# Editing a nanobody against an archaeal ferritin/DPS protein

A cysteine sits among charged side chains on one helix of the target, an archaeal ferritin/DPS domain-containing protein. A nanobody is modelled against this helix and a neighbouring loop. Every structure and outcome here is computed, and none has been confirmed by experiment.

Target sequence: MGKKAREIVEISVPEIISDLNRAYADEWLSLYLFWYSSRTTINSNLKLIFEKIYLRDLKHAELLSSRIKTLGGSIIYNPSEMIRIGNCKYPESINSKNEKEMIESLLSFKRCLIEVFNRLIKKTHGKDFITYGIVQEIIKEEIEDEEILESII

Starting nanobody: AVQLQASGGGFVQPGGSLRLSCAASGFKVSNLNVGWFRQAPGKEREFVSAIDNKDGNTYYADSVKGRFTISRDNSKNTVYLQMNSLRAEDTATYYCAAKFMVVSADPDDYSYWGQGTQVTVSS

Predicted starting complex, target first:
């Protein structure tokens, strides 16, 4: 499946599949992190913000999973593998009672995601135009999430 | 914003020691992957050492292994580079840099840079 789609990629397809799977893991971890934070905060404004963000994370996971499958790869299944292969440090705990500390942890994860997708942009530019376009859409939204979190800290 | 302040450079004789400090502000240093790079006149920045934000694993360029030790003090929000058995070829401007994604030897992968601190090793 996706024979011509793979043939037009000018970098190692196994390498890009591996990179996309690591980013996919990061997006699921971000999704759960923001989901958990939305369910444990008593601040109704923060709850709404975190809900918007994890819905974006879900959209990003969908885009990444579809691209991995088109390239002939398999998406990871096992949640413990997501933590192991993920690019971003998953915080040991989230303290919803300390809003500044909670938001700083969330912001740290989003800044890591921006770096992940910036690396993918650089790697795919001029070599894998479809992945480049997908990642460009994702990093734009990750930057918007960073700005939102910075504005409320 | 994340801001880094490198300090501790100076003039030292061969075989001597210096300790460089990289103080972070605006973020907990424990959330950062921190690297030290150096640049001699007319050369590109080269990787020296790094400490990651996951398990505190440390990494060293081959040229400094066994002589330099990187460490982190979370209570002072600071990363240190202890430089022992210094040689003339260690003379350079030393920079600390930080990123959120896993450590790298490539300076272009780092988002946040401190001002350089000069280390001069000369008899």
């Amino acid at each position: 499946m996706g024979k011509k789609a793979r043939e037009i990629v000018e970098i190692s397809v196994p390498e890009i599949i591996s990179d996309l799977n690591r980013a996919y893991a990061d997006e699921w971890l971000s999704l759960y992190l923001f989901w958990y934070s939305s369910r444990t905060t008593i601040n109704s404004n923060l709850k709404l913000i975190f809900e918007k963000i994890y819905l974006r994370d879900l959209k990003h996971a969908e885009l990444l999973s579809s691209r991995i499958k088109t390239l002939g790869g398999s998406i990871i299944y096992n949640p413990s593998e997501m933590i192991r292969i993920g690019n971003c440090k998953y915080p040991e705990s989230i303290n919803s009672k300390n809003e500044k500390e909670m938001i700083e942890s969330l912001l740290s994860f989003k800044r890591c995601l921006i770096e992940v997708f910036n690396r993918l942009i650089k790697k795919t530019h001029g070599k894998d135009f479809i992945t480049y376009g997908i990642v460009q859409e994702i990093i734009k939204e990750e930057i918007e999430d960073e700005e939102i979190l910075e504005s409320i800290i | 914003a994340v801001q880094l302040q490198a300090s501790g450079g100076g003039f030292v004789q061969p075989g001597g020691s210096l300790r460089l400090s990289c103080a972070a502000s605006g973020f907990k240093v424990s959330n950062l992957n921190v690297g030290w790079f150096r640049q001699a006149p007319g050369k590109e920045r080269e990787f020296v050492s790094a400490i990651d934000n996951k398990d505190g694993n440390t990494y060293y360029a081959d040229s400094v292994k066994g002589r330099f030790t990187i460490s982190r003090d979370n209570s002072k929000n600071t990363v240190y580079l202890q430089m022992n058995s210094l040689r003339a070829e260690d003379t350079a401007t030393y920079y600390c840099a930080a990123k959120f994604m896993v450590v790298s030897a490539d300076p272009d992968d780092y988002s946040y840079w401190g001002q350089g601190t000069q280390v001069t090793v000369s008899s």

Numbering is sequential along each chain, with no antibody scheme. Each candidate edits the working design, the best nanobody so far. At the start, binding loop CDR3 lies over target Cys112, CDR2 meets the target loop around Lys89, and CDR1 reaches both loop and helix.

## Lysine 54 to proline and phenylalanine 100 to tryptophan

The first candidate edits two loops. Binder Lys54 hydrogen-bonds to the target's Gly86 backbone and rests against Lys89, while binder Phe100 covers target Ser108, Arg111, Cys112 and Glu115. The pair of edits is predicted to weaken binding greatly. No reliable bound arrangement emerges, and neither edit can be blamed alone.

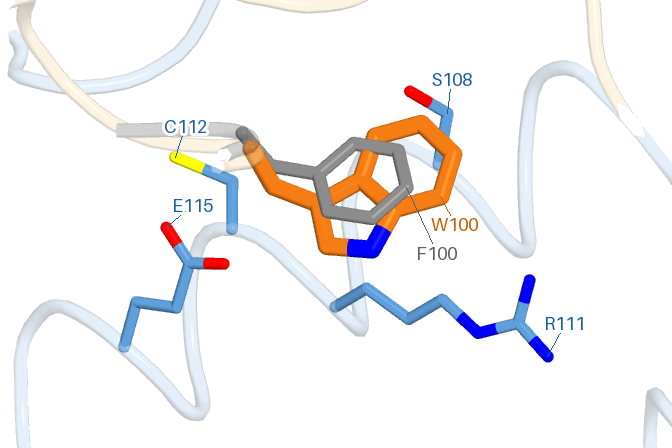
Phenylalanine 100 to tryptophan is laid onto the earlier pose, with the old side chain gray, the new one orange, and target Ser108, Arg111, Cys112 and Glu115 blue. Dashes in these pictures mark polar contacts in a single prediction; some don't hold up in repeat predictions, and the text doesn't count them.

## Phenylalanine 100 to tyrosine

Besides covering that patch, binder Phe100 hydrogen-bonds through its backbone to target Glu115. Carrying tyrosine here, the nanobody is predicted to bind more strongly, and it becomes the working design. Tyr100 keeps the same contacts, while binder Phe27 leaves target Ser108. The contacts do not explain the gain, though a hydroxyl may suit these polar surroundings.

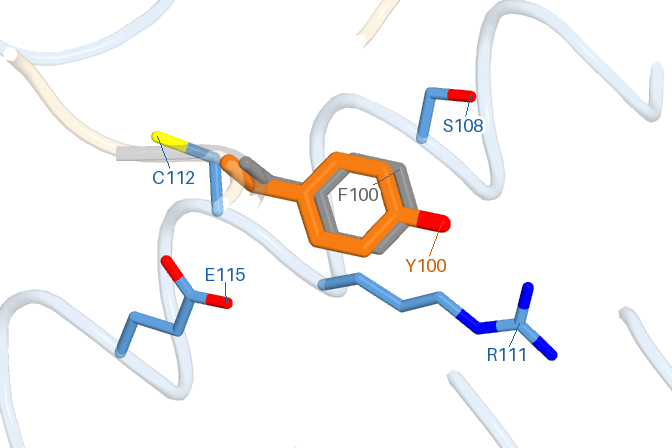
Phenylalanine 100 to tyrosine is shown beside target Ser108, Arg111, Cys112 and Glu115.

## Tyrosine 100 to aspartate

The ring of binder Tyr100 now lies over target Cys112 and its neighbours. With aspartate in place, the candidate is expected to fall far short of the working design. It cannot be placed with confidence. Aspartate probably covers too little surface and brings a negative charge close to target Glu115.

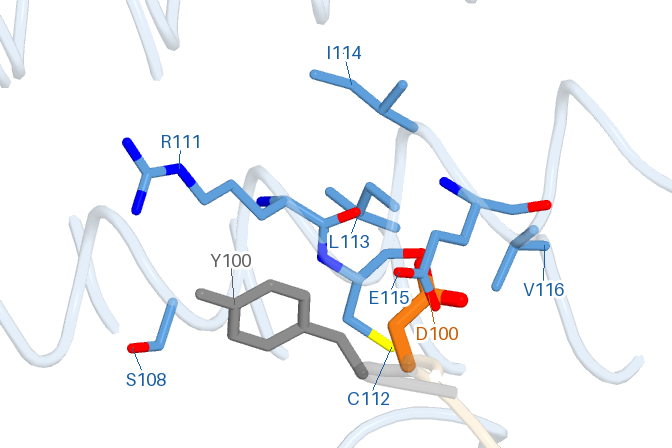
Tyrosine 100 to aspartate is laid onto the earlier pose near target Arg111, Cys112 and Glu115.

## Tyrosine 100 to alanine and serine 111 to phenylalanine

Binder Tyr100 and Ser111 both contact target Glu115, the serine through a hydrogen bond. Replacing them sharply weakens predicted binding, leaving no dependable pose. Losing the ring and exchanging a small hydrogen-bond donor for a bulky group could each contribute.

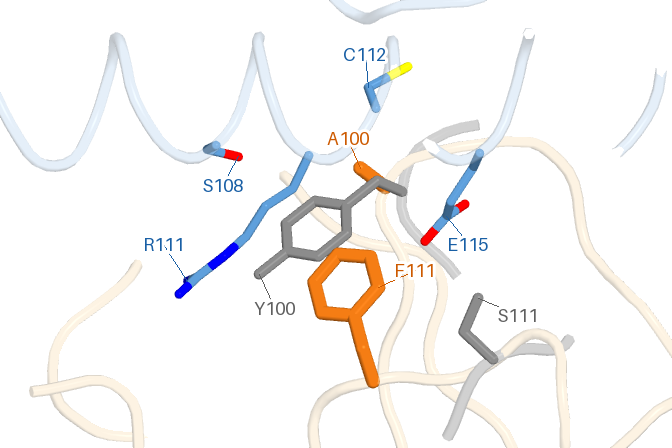
Tyrosine 100 to alanine and serine 111 to phenylalanine are shown with target Cys112 and Glu115.

## Tyrosine 100 to phenylalanine and serine 111 to asparagine

The same two partners of target Glu115 change again. Carrying these edits, the candidate is predicted to be a weaker binder than the working design. Binder Phe100 holds the usual patch and Phe27 gains contact with target Glu104 and Leu107, but binder Asn111 only grazes target Glu115. Because the candidate also undoes the earlier tyrosine gain, any cost of asparagine is uncertain.

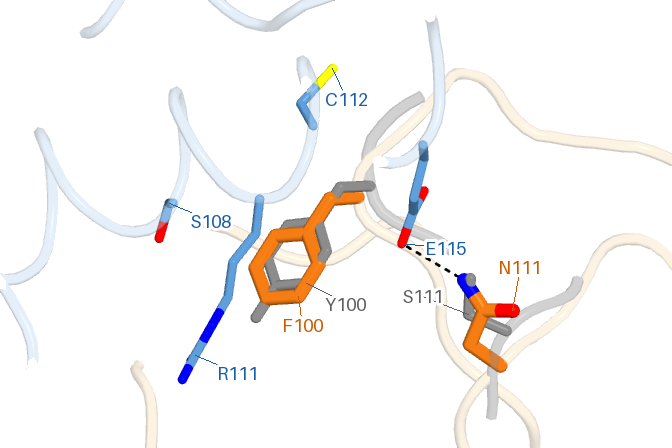
Tyrosine 100 to phenylalanine and serine 111 to asparagine are shown with target Cys112 and Glu115.

## Valine 102 to asparagine

Binder Val102, in CDR3, rests on target Asn87, and their backbones share a hydrogen bond. With asparagine in place, the candidate is predicted to outbind the working design, and the edit is kept. Asn102 still lies against Asn87, although this model lacks the backbone bond. A polar amide may suit the loop better than valine, but no new contact accounts for the improvement.

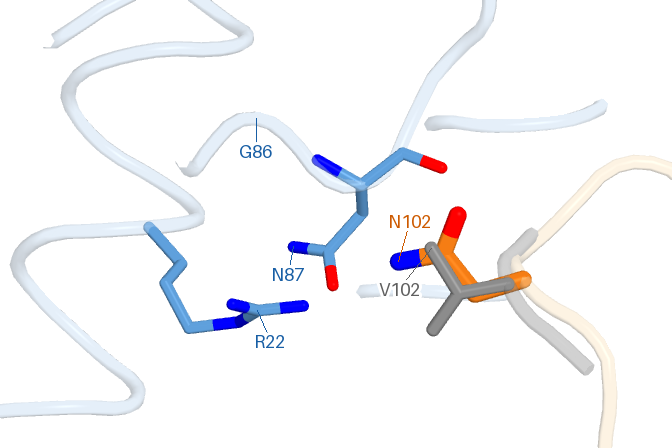
Valine 102 to asparagine is shown beside target Arg22, Gly86 and Asn87.

## Tyrosine 100 to lysine

In the updated working design, binder Tyr100 covers its patch and also hydrogen-bonds to target Arg111. Lysine weakens computed binding severely, and no convincing complex forms. Although it could in principle pair with target Glu115, a flexible chain probably replaces the broad ring poorly.

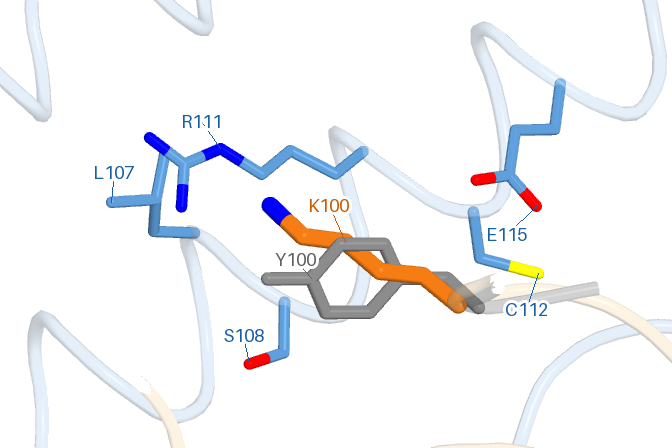
Tyrosine 100 to lysine is laid onto the earlier pose near target Arg111, Cys112 and Glu115.

## Serine 30 to asparagine and asparagine 53 to leucine

Binder Ser30 in CDR1 and Asn53 in CDR2 each make a backbone hydrogen bond to target Lys89. Carrying both edits, the nanobody is expected to bind more weakly. Asn30 finds no stable partner, and Leu53 hardly reaches Lys89. Binder Lys54 gains bonds to the backbone of target Ile83 and Arg84, but contacts with target Asn87, Glu101 and Arg119 are lost. Releasing Lys89 may unsettle the wider interface.

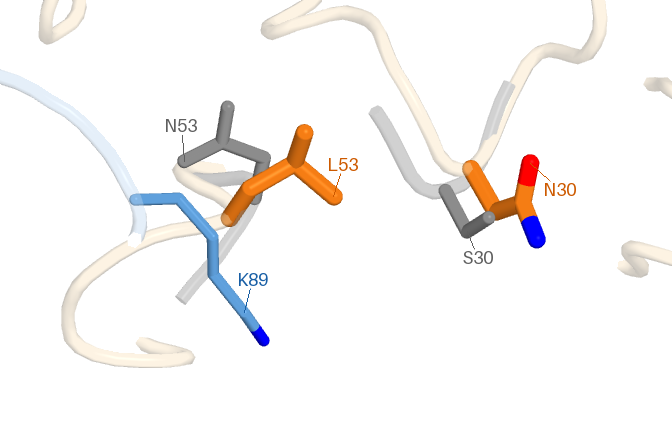
Serine 30 to asparagine and asparagine 53 to leucine are shown with target Lys89.

## Phenylalanine 27 to leucine

Binder Phe27, in CDR1, has no consistent target contact at this stage. With leucine in place, the candidate roughly matches the working design in predicted binding, so phenylalanine stays. Leu27 just brushes target Arg111, and the salt bridge from binder Lys28 to target Glu101 disappears. Exchanging one loosely engaged side chain for another seems to matter little.

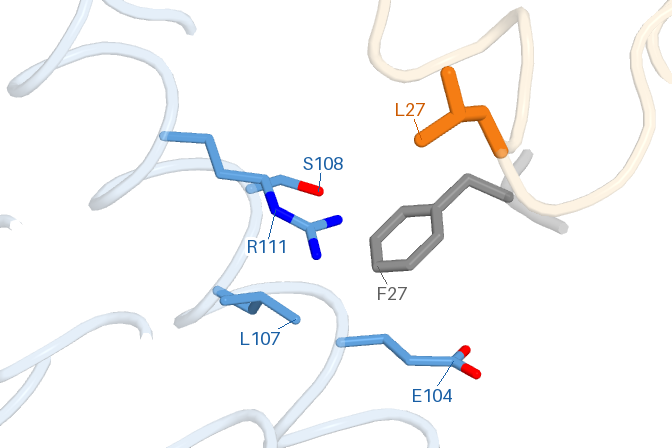
Phenylalanine 27 to leucine is shown beside target Glu104, Leu107, Ser108 and Arg111.

## Asparagine 31 to arginine and asparagine 102 to phenylalanine

Binder Asn31, in CDR1, lies against target Ser108, and binder Asn102 against target Asn87. Together the edits are predicted to weaken binding drastically, with no trustworthy placement. Either larger side chain might crowd its site, but their effects cannot be separated.

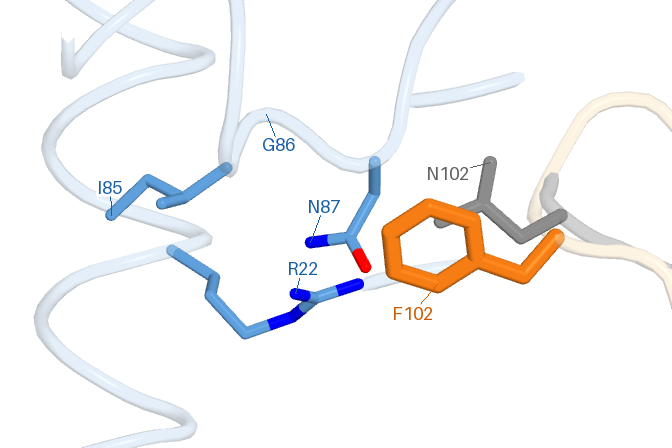
Asparagine 102 to phenylalanine is laid onto the earlier pose near target Arg22, Ile85, Gly86 and Asn87.

## Lysine 54 to phenylalanine

Binder Lys54 lies along target Lys89 and hydrogen-bonds to the Gly86 backbone. Carrying phenylalanine, the candidate is predicted to be a much weaker binder, and its position is unresolved. The ring cannot donate that hydrogen bond, which may explain the loss. Removing this lysine could likewise have harmed the first candidate, so tryptophan at position 100 remains an open question.

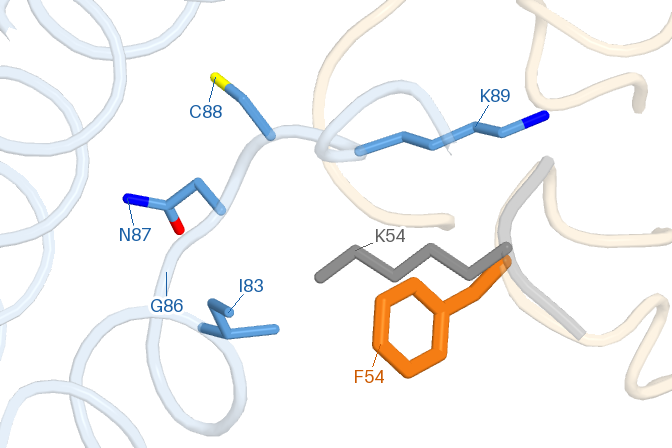
Lysine 54 to phenylalanine is shown with target Gly86, Asn87, Cys88 and Lys89.

## Tyrosine 100 to glutamine and methionine 101 to alanine

Binder Tyr100 covers the target's Cys112 patch, and binder Met101 touches target Asn87, Glu115, Val116 and Arg119. With both replaced, the candidate is expected to underperform the working design by a wide margin. The model finds no settled pose. Loss of the ring is a plausible cause, given the aspartate and lysine results, but this pair does not isolate it.

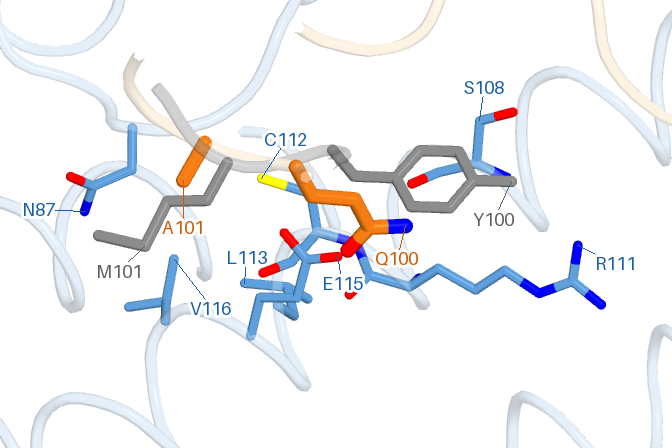
Tyrosine 100 to glutamine and methionine 101 to alanine are laid onto the earlier pose near target Asn87, Cys112, Glu115 and Val116.

## Lysine 99 to threonine and tyrosine 100 to arginine

Binder Lys99 makes only glancing contact with target Glu115, beside the patch under binder Tyr100. These edits weaken predicted binding. The pose shifts: Thr99 hydrogen-bonds to Glu115, and Arg100 retains target Arg111, Cys112 and Glu115 but misses Ser108. CDR1 loses contacts, while binder Asp55 pairs with target Lys89 and approaches the like-charged Glu92. Arginine's flat end may partly imitate a ring, although the threonine could also be helping to preserve a pose.

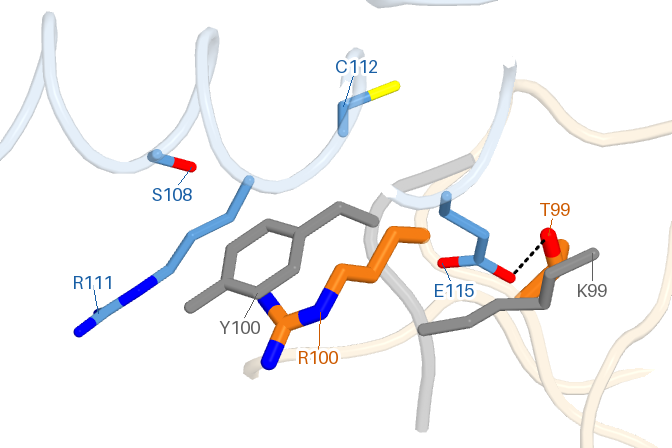
Lysine 99 to threonine and tyrosine 100 to arginine are shown with target Ser108, Arg111, Cys112 and Glu115.

## Asparagine 31 to tyrosine and methionine 101 to alanine

Binder Asn31 touches target Ser108, while binder Met101 spans target Asn87, Glu115, Val116 and Arg119. Carrying both edits, the candidate is predicted to be a stronger binder and becomes the working design.

Tyr31 spreads across target Glu104, Ser105 and Ser108, hydrogen-bonding to Ser105. Ala101 gives up methionine's packing but keeps the backbone bond to target Glu115. Binder Asp109 gains a salt bridge with target Arg119, while binder Ser30 loses its bond to target Lys89. The ring may add useful coverage and the alanine may free Arg119, but the credit belongs to the pair.

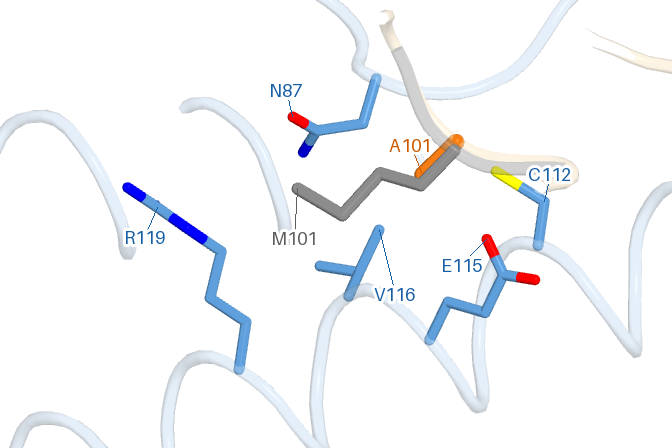
Methionine 101 to alanine is shown beside target Asn87, Glu115, Val116 and Arg119.

## Phenylalanine 27 to tryptophan

Binder Phe27 now rests against target Glu104 and Ser108. With tryptophan in place, the candidate is expected to outbind the working design, and the edit is carried forward. Trp27 lies on target Glu104 and Leu107 and hydrogen-bonds to Ser108, while binder Lys28 adds a salt bridge to Glu104. The indole probably helps by offering a broad surface and a hydrogen-bond donor, a combination that phenylalanine and leucine lack.

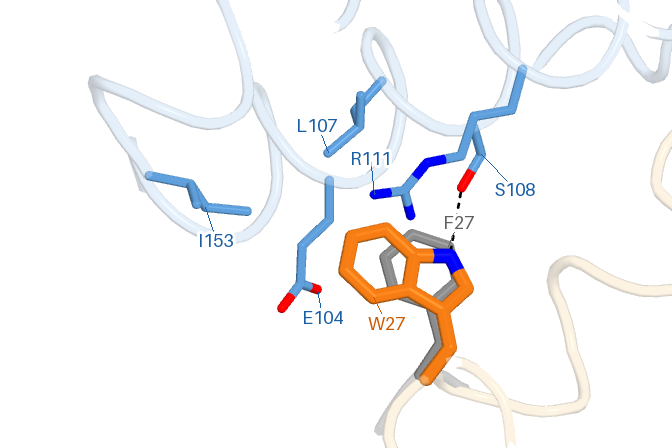
Phenylalanine 27 to tryptophan is shown beside target Glu104, Leu107 and Ser108.

## Asparagine 53 to aspartate

Binder Asn53 sits against target Lys89 and makes a backbone hydrogen bond to it. Aspartate is predicted to weaken binding, so asparagine stays. Both contacts survive, but no salt bridge to Lys89 appears, and binder Asp55 comes close to target Glu92. Repulsion around an increasingly acidic CDR2 is a possible explanation.

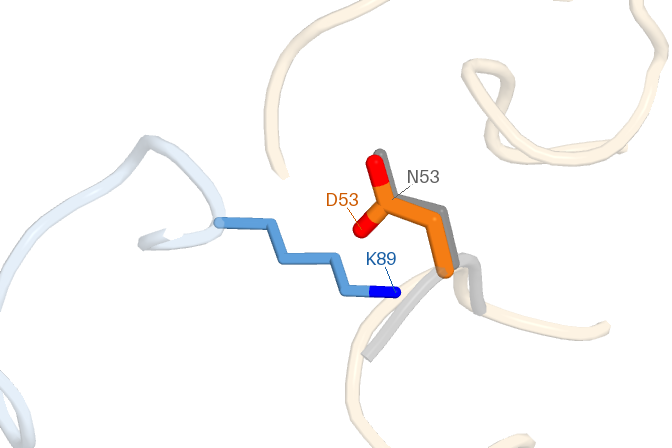
Asparagine 53 to aspartate is shown beside target Lys89.

## The resulting design and what the target favors

The best design carries phenylalanine 27 to tryptophan, asparagine 31 to tyrosine, phenylalanine 100 to tyrosine, methionine 101 to alanine and valine 102 to asparagine. Its predicted binding is far stronger than the starting nanobody's, and its interface is modelled with confidence.

Final sequence: AVQLQASGGGFVQPGGSLRLSCAASGWKVSYLNVGWFRQAPGKEREFVSAIDNKDGNTYYADSVKGRFTISRDNSKNTVYLQMNSLRAEDTATYYCAAKYANVSADPDDYSYWGQGTQVTVSS

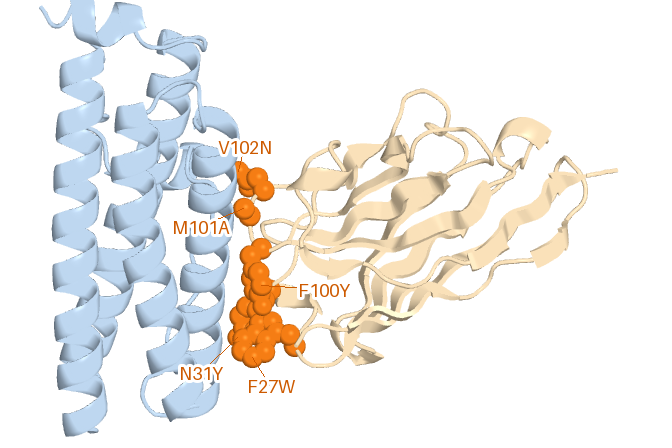
The whole final complex shows the target in pale blue and the binder in pale orange, with side chains that differ from the start as orange spheres.

The predictions favor aromatic side chains that can also hydrogen-bond along the target helix: binder Tyr100 over target Arg111 and Cys112, binder Trp27 beside target Leu107 and Ser108, and binder Tyr31 at target Ser105. The last is supported only together with alanine at binder position 101, where the backbone supplies the bond. Around these rings, binder Lys28 pairs with target Glu101 and Glu104, binder Asp109 with target Arg119, and binder Ser111 with target Glu115.

At the target loop from Gly86 to Lys89, the predictions favor polar binder residues: neutral Asn53, hydrogen-bonding Lys54, and Asn102, which in the final model bonds to the backbones of target Gly86 and Asn87. They disfavor a negative charge at 53 and phenylalanine at 54, and paired edits cast doubt on bulky hydrophobic groups at 53, 102 and 111. Most consistently, they disfavor giving up the aromatic ring at binder position 100.